# Reading the interface of a minibinder against a yippee-like protein

The target is a yippee-like protein from asterid plants, possibly a single domain of it. The site is a largely hydrophobic patch of β-strands, bordered by loops and several charged side chains.

Target sequence: MDEFDQTPDVHFFLCRECRTHIALTQELLFTVLEYDLGIFRNTVNMDVEGDPRRHRIFDMRTAADASCTQCSRLLGCKLVVVPDETMFVQVGRFILDLRRLLLWDGSQILYAHTHSPVED

Starting binder, 64 residues: VIRTGRRPTRATIRAARRLARQLERAIRRMNRRAGGGPIHHTDRQILNFALFMLAIAEYLDRRR

Computed backbone of the complex, before any changes:
Amino acid sequence: MDEFDQTPDVHFFLCRECRTHIALTQELLFTVLEYDLGIFRNTVNMDVEGDPRRHRIFDMRTAADASCTQCSRLLGCKLVVVPDETMFVQVGRFILDLRRLLLWDGSQILYAHTHSPVED
Amino acid sequence: VIRTGRRPTRATIRAARRLARQLERAIRRMNRRAGGGPIHHTDRQILNFALFMLAIAEYLDRRR
Repeated sequence: MDEFDQTPDVHFFLCRECRTHIALTQELLFTVLEYDLGIFRNTVNMDVEGDPRRHRIFDMRTAADASCTQCSRLLGCKLVVVPDETMFVQVGRFILDLRRLLLWDGSQILYAHTHSPVED
Repeated sequence: VIRTGRRPTRATIRAARRLARQLERAIRRMNRRAGGGPIHHTDRQILNFALFMLAIAEYLDRRR
């Protein structure tokens, strides 16, 4: 299990359900604000569906479900087949639901999609 | 292999066009910050990106 240092100079996303560390903020390439999706270059502690028969088809593209390794919560998907790669949409990138993530911003834990503080 | 998409509704197309405008603005900002090399996407690529993001969003909403 990969873990980041929870210090002021390291910023990262966590699984909202179990607080497992998921991705450094520097891996977030683009945010689809209206739908709270993040496109990530890389992640950690994710179970990616490995069976091609279970991959999801979106027109000519294919994606695999990506879930937290610790709690199995579906967090988004990983792109598997992308015939028409662009700046953001490339094989191997993750598209995650920010509503299912938390954010360590260097000082506190926030909800990833609103940046509102999580109350203890 | 599991099919997840179907023919888009008028509402879905309108949403995709709004997202396409957001993406275009974001690309322009990135091009300015990069200080040089422009990133070129055709109008078709931008629309296809928007439709794909919407399809993913709808899929994940069903799987909450």

Every structure and binding outcome here comes from computational prediction rather than measurement.

The binder's N-terminal tail pairs with the target backbone around Ile57. Its first helix lies over the target's Phe30, Val32 and Phe88, and its second crosses the target's Phe58 and Ile95. Each variant is compared with the template, meaning the best design so far. Mutations always refer to the binder.

## 1. p.Ile2Thr/p.Met30Trp

The pair p.Ile2Thr/p.Met30Trp leaves predicted binding about the same and is not kept. In the tail, Ile2 makes backbone hydrogen bonds to the target's His55 and Ile57, whereas Thr2 finds no consistent partner. In the first helix, Trp30 retains methionine's contact with target Met87 but loses Phe88.

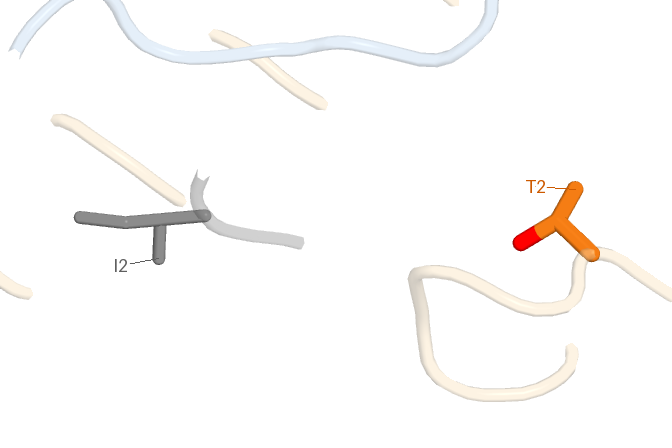
The p.Ile2Thr site, with the old binder overlaid on the new pose, the old side chain gray and the new one orange; target residues, blue in other close-ups, are too distant to appear. Each close-up shows one of several predicted models, with close polar atoms joined by dashes; the text counts only contacts that most of the models share.

## 2. p.Met53Leu

With p.Met53Leu, the binder is predicted to bind more tightly, and this becomes the template. The second-helix side chain trades the target's Val32 and Ile95 for Ile39, while binder Phe52 picks up Ile95. Binder Ala26 and Ile27 also reach target Phe88 and Met87, respectively. Shorter, less flexible leucine may let both helices settle better onto the hydrophobic surface.

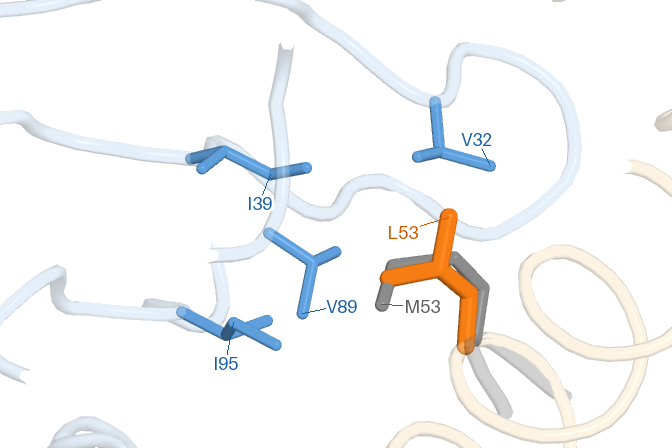
The p.Met53Leu site with target Val32, Ile39, Val89 and Ile95.

## 3. p.Arg3Leu/p.Ile56Trp

Combining p.Arg3Leu/p.Ile56Trp is expected to make little difference, so the template stands. Arg3 only grazes target Ile57, while Leu3 bonds to its backbone and rests against Arg56 and Phe58. In the second helix, Trp56 keeps target Cys77 but exchanges Phe58 and Ile95 for Arg56 and Ala63. The gains and losses may cancel.

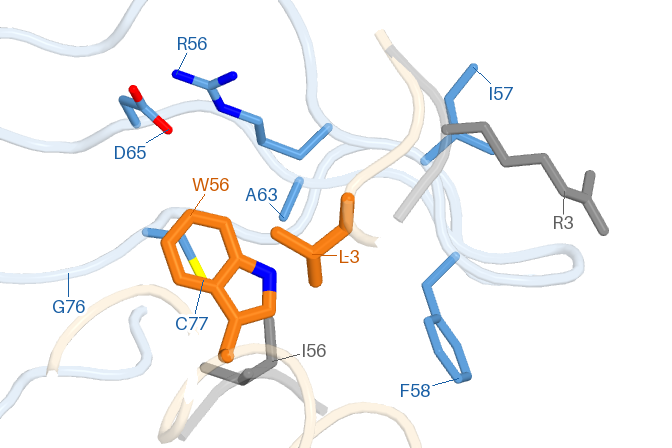
The p.Arg3Leu/p.Ile56Trp sites with target residues including Arg56, Ile57, Phe58, Ala63 and Cys77.

## 4. p.Thr4Val/p.Phe49Asp

The variant p.Thr4Val/p.Phe49Asp gives a predicted gain, and both mutations carry forward. Phe49, in the second helix, sits against the target's Ile39, Phe88 and Val89. Aspartate keeps Val89 and adds a salt bridge to target Arg61 and a hydrogen bond to Thr86, suggesting that this edge of the patch suits a polar group. Binder Val4 preserves the backbone pairing with target Ile57, loses threonine's additional hydrogen bond and gains contact with Arg56. Neither mutation can be credited alone.

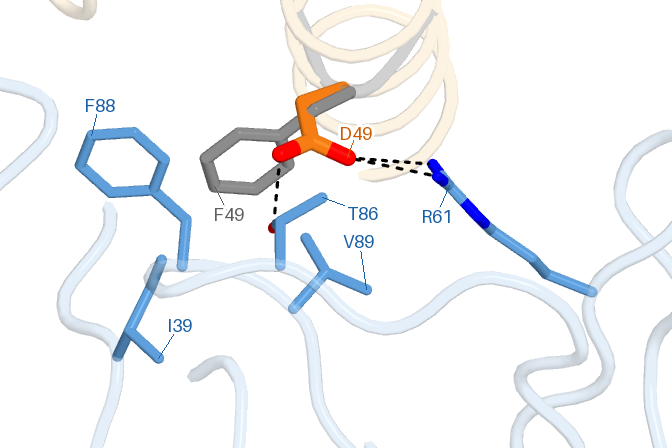
The p.Phe49Asp site with target Ile39, Arg61, Thr86, Phe88 and Val89.

## 5. p.Val4Thr/p.Phe52Leu

Predicted affinity hardly moves with p.Val4Thr/p.Phe52Leu, which is set aside. Threonine restores its hydrogen bond to the backbone of target Ile57. In the second helix, Leu52 still touches the target's Phe58 and Arg61 but falls short of Leu79, Val89 and Ile95. The aromatic ring's full reach seems dispensable, at least in this pairing.

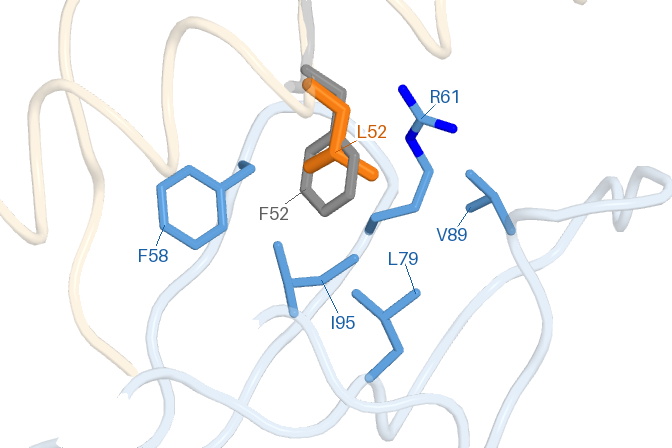
The p.Phe52Leu site with target Phe58, Arg61, Leu79, Val89 and Ile95.

## 6. p.Arg63Met

On its own, p.Arg63Met is expected neither to help nor to hurt, and arginine stays. At the end of the second helix, Arg63 forms a salt bridge with target Asp65 but lies near the positive Arg56. Methionine removes both interactions, plus a backbone hydrogen bond to target Arg100, and keeps Leu74. Relieved repulsion may offset the lost attraction.

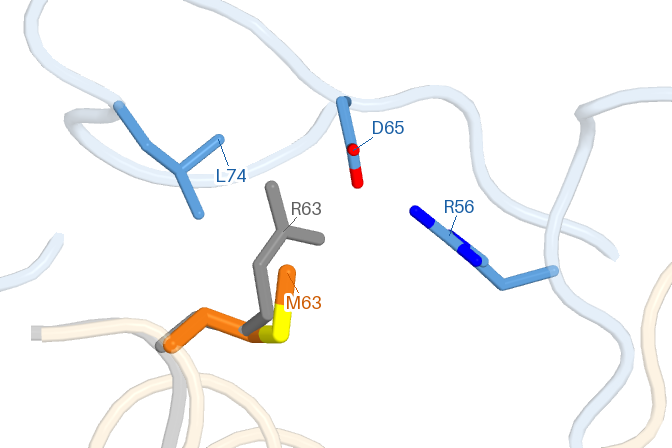
The p.Arg63Met site with target Arg56, Asp65 and Leu74.

## 7. p.Ile56Val

The mutation p.Ile56Val is predicted to be neutral and is not adopted. One carbon smaller, valine still meets the target's Phe58 and Ile95 but no longer reaches Cys77. Together with the tryptophan variant, this suggests that the position tolerates hydrophobic side chains of quite different sizes.

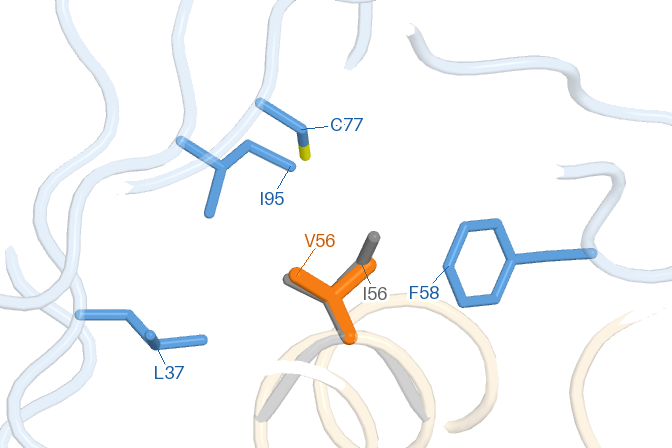
The p.Ile56Val site with target Leu37, Phe58, Cys77 and Ile95.

## 8. p.Asp61Glu/p.Arg63Lys

With p.Asp61Glu/p.Arg63Lys, modelled binding stays level, and the template is unchanged. Either acid at binder position 61 forms a salt bridge with target Arg99. Lys63 remains near the target's Arg56 and Leu74 but loses the links to Asp65 and Arg100, which suggests that those links add little.

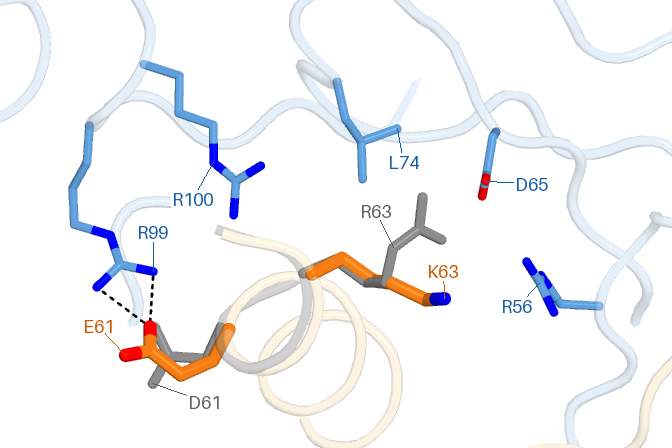
The p.Asp61Glu/p.Arg63Lys sites with target Arg56, Asp65, Leu74, Arg99 and Arg100.

## 9. p.Val4Leu/p.Asp49Gln

The pair p.Val4Leu/p.Asp49Gln brings no clear predicted change and is dropped. Leu4 keeps target Phe58 but loses Arg56 and the backbone bond to Ile57. Gln49 gives up the salt bridge to target Arg61, while retaining the Thr86 hydrogen bond and adding one to the backbone of Asp84. Hydrogen bonding may stand in for charge here.

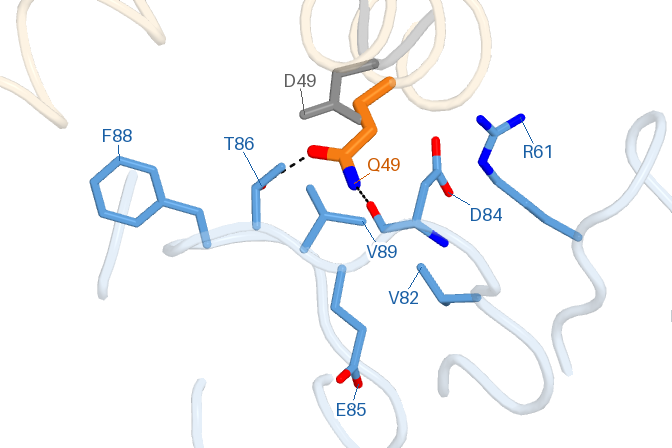
The p.Asp49Gln site with target residues including Arg61, Asp84, Thr86 and Val89.

## 10. p.Leu23Tyr/p.Tyr59Arg

The variant p.Leu23Tyr/p.Tyr59Arg is predicted to bind more weakly and is rejected. In the first helix, Tyr23 keeps leucine's contacts with target Phe30 and Phe88 and adds a hydrogen bond to Thr86. In the second, the original Tyr59 hydrogen-bonds to the target's Arg56 and Asp65 and leans on Phe58. Arginine forms a salt bridge with Asp65, but abandons Phe58 and puts a positive charge beside target Arg56. That is a plausible cause, although the bulkier Tyr23 could also contribute.

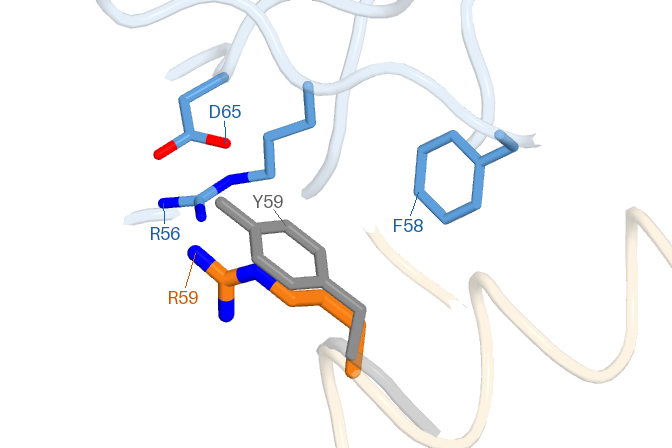
The p.Tyr59Arg site with target Arg56, Phe58 and Asp65.

## 11. p.Ile2Asp/p.Val4Ile

Expected affinity is similar with p.Ile2Asp/p.Val4Ile, so neither mutation is kept. Asp2 gains a salt bridge to target Arg56 but loses isoleucine's packing and its backbone bond to His55. Ile4 keeps target Phe58 and lets go of Arg56. Both positions still pair with the backbone of target Ile57, which may be enough to hold the tail.

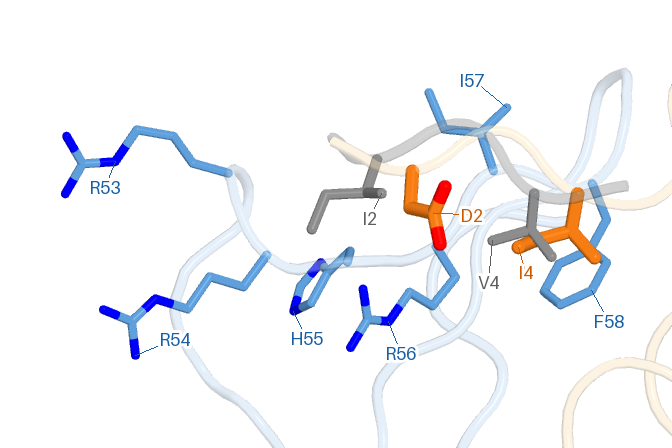
The p.Ile2Asp/p.Val4Ile sites with the target stretch from Arg53 to Phe58.

## 12. p.Met30Glu

The single mutation p.Met30Glu is expected to enhance affinity and joins the template. Methionine touches only target Met87, whereas glutamate lies against both Met87 and Phe88. Binder Leu19, Ile46 and Leu53 gain contacts with target Phe30, Thr86 and Ile95, respectively, while binder Leu23 and His41 lose some of theirs. The helices may sit somewhat differently, but glutamate forms no salt bridge with the target, and the contacts do not explain why an acid is favored.

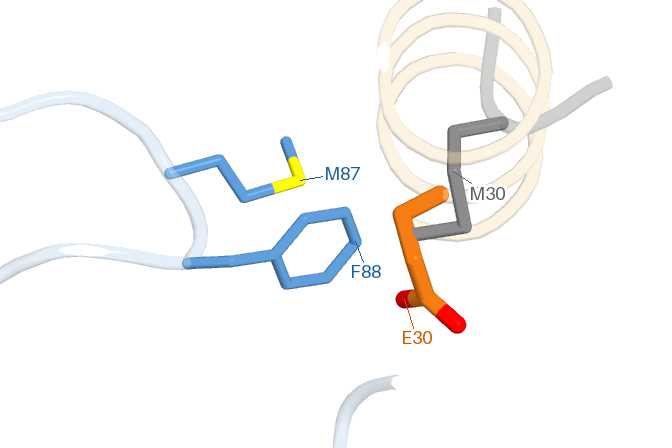
The p.Met30Glu site with target Met87 and Phe88.

## 13. p.Ile2Arg

Introducing p.Ile2Arg has little predicted effect, and isoleucine remains. Arginine keeps the backbone bond to target Ile57, loses Arg54 and His55, and brings a like charge near Arg56. Since aspartate is also tolerated, charge at this tail position appears unimportant.

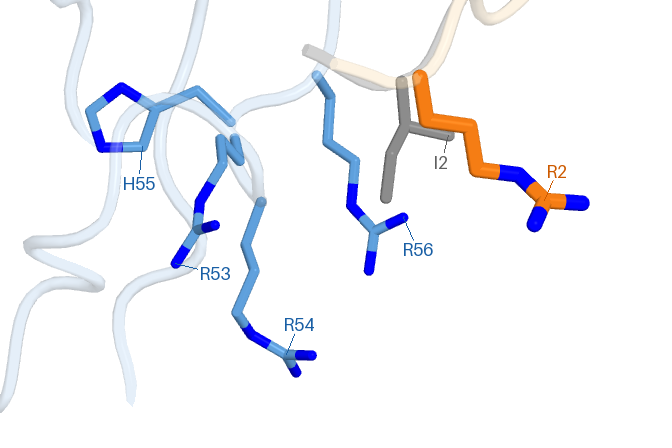
The p.Ile2Arg site with target Arg53, Arg54, His55 and Arg56.

## 14. p.Asp49Gln/p.Leu54Ile

The variant p.Asp49Gln/p.Leu54Ile is predicted to bind about as well as the template and does not replace it. Gln49 again swaps the salt bridge with target Arg61 for a hydrogen bond to the Asp84 backbone, supporting the idea that a neutral polar group suffices. Ile54, in the second helix, touches target Tyr35 just as leucine does.

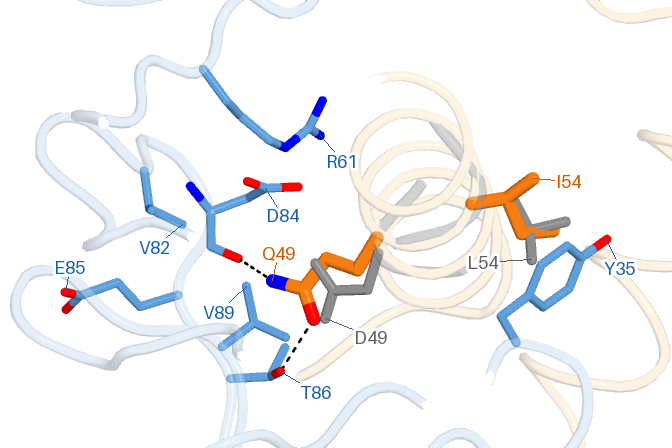
The p.Asp49Gln/p.Leu54Ile sites with target residues including Tyr35, Arg61, Asp84 and Thr86.

## 15. p.Arg63Asn

Computed binding is essentially unchanged by p.Arg63Asn, which is not retained. Asparagine loses the target's Asp65 and Leu74, avoids Arg56, and makes only a backbone hydrogen bond to Arg100. As with methionine and lysine, the side chain here seems to matter little.

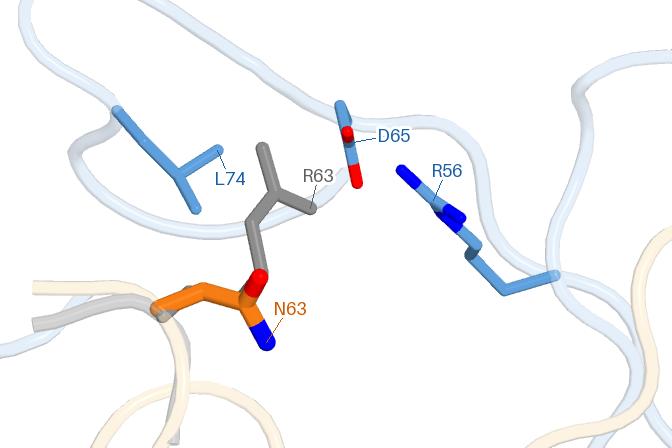
The p.Arg63Asn site with target Arg56, Asp65 and Leu74.

## 16. p.Gln22Tyr

For p.Gln22Tyr, the prediction is no appreciable change, and the template stays. In the first helix, Gln22 only brushes target Phe30. Tyrosine covers the target's Phe30 and Val32 and hydrogen-bonds to the backbone of Thr31 and Leu33. Losses elsewhere, including binder Leu19's contact with target Phe30, may offset these additions.

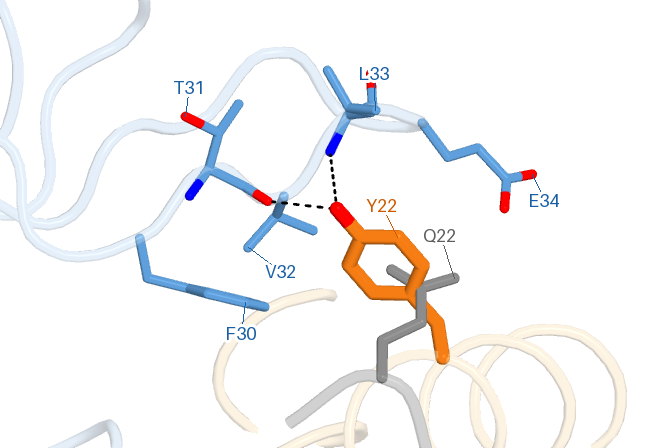
The p.Gln22Tyr site with the target stretch from Phe30 to Glu34.

## The resulting design and what the target wants

The best design is variant 12, carrying p.Thr4Val/p.Met30Glu/p.Phe49Asp/p.Met53Leu. It is predicted to bind far more tightly than the start, with a confidently modelled interface.

Final sequence: VIRVGRRPTRATIRAARRLARQLERAIRRENRRAGGGPIHHTDRQILNDALFLLAIAEYLDRRR

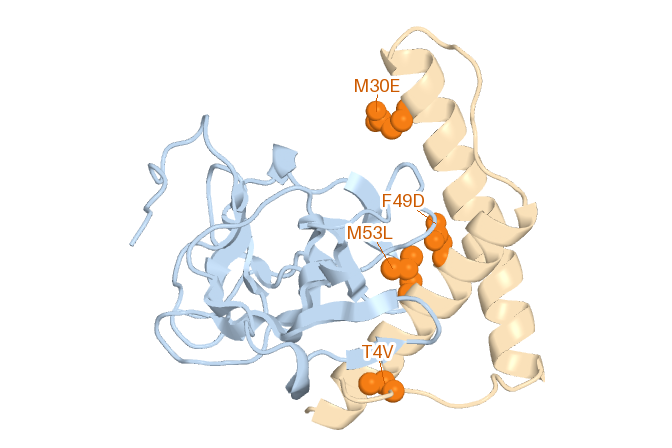
The whole final complex, with the target pale blue, the binder pale orange and side chains that differ from the start as orange spheres.

The predictions favor a hydrophobic center on the second helix, where binder positions 52, 53 and 56 cover the target's Ile39, Phe58 and Ile95. Leucine is preferred to methionine at 53, while 52 and 56 allow some change in size. On the first helix, nonpolar Leu19, Leu23, Ala26 and Ile27 cover the target's Phe30, Val32, Met87 and Phe88.

Around that center, the models favor glutamate at binder position 30, a hydrogen-bonding aspartate or glutamine at 49, and keeping tyrosine at 59. The tail consistently pairs with the target backbone near Ile57 and, like binder position 63, accepts varied side chains. The combination to avoid is tyrosine at 23 with arginine at 59, and extra contacts alone should not be taken as a sign of higher predicted affinity.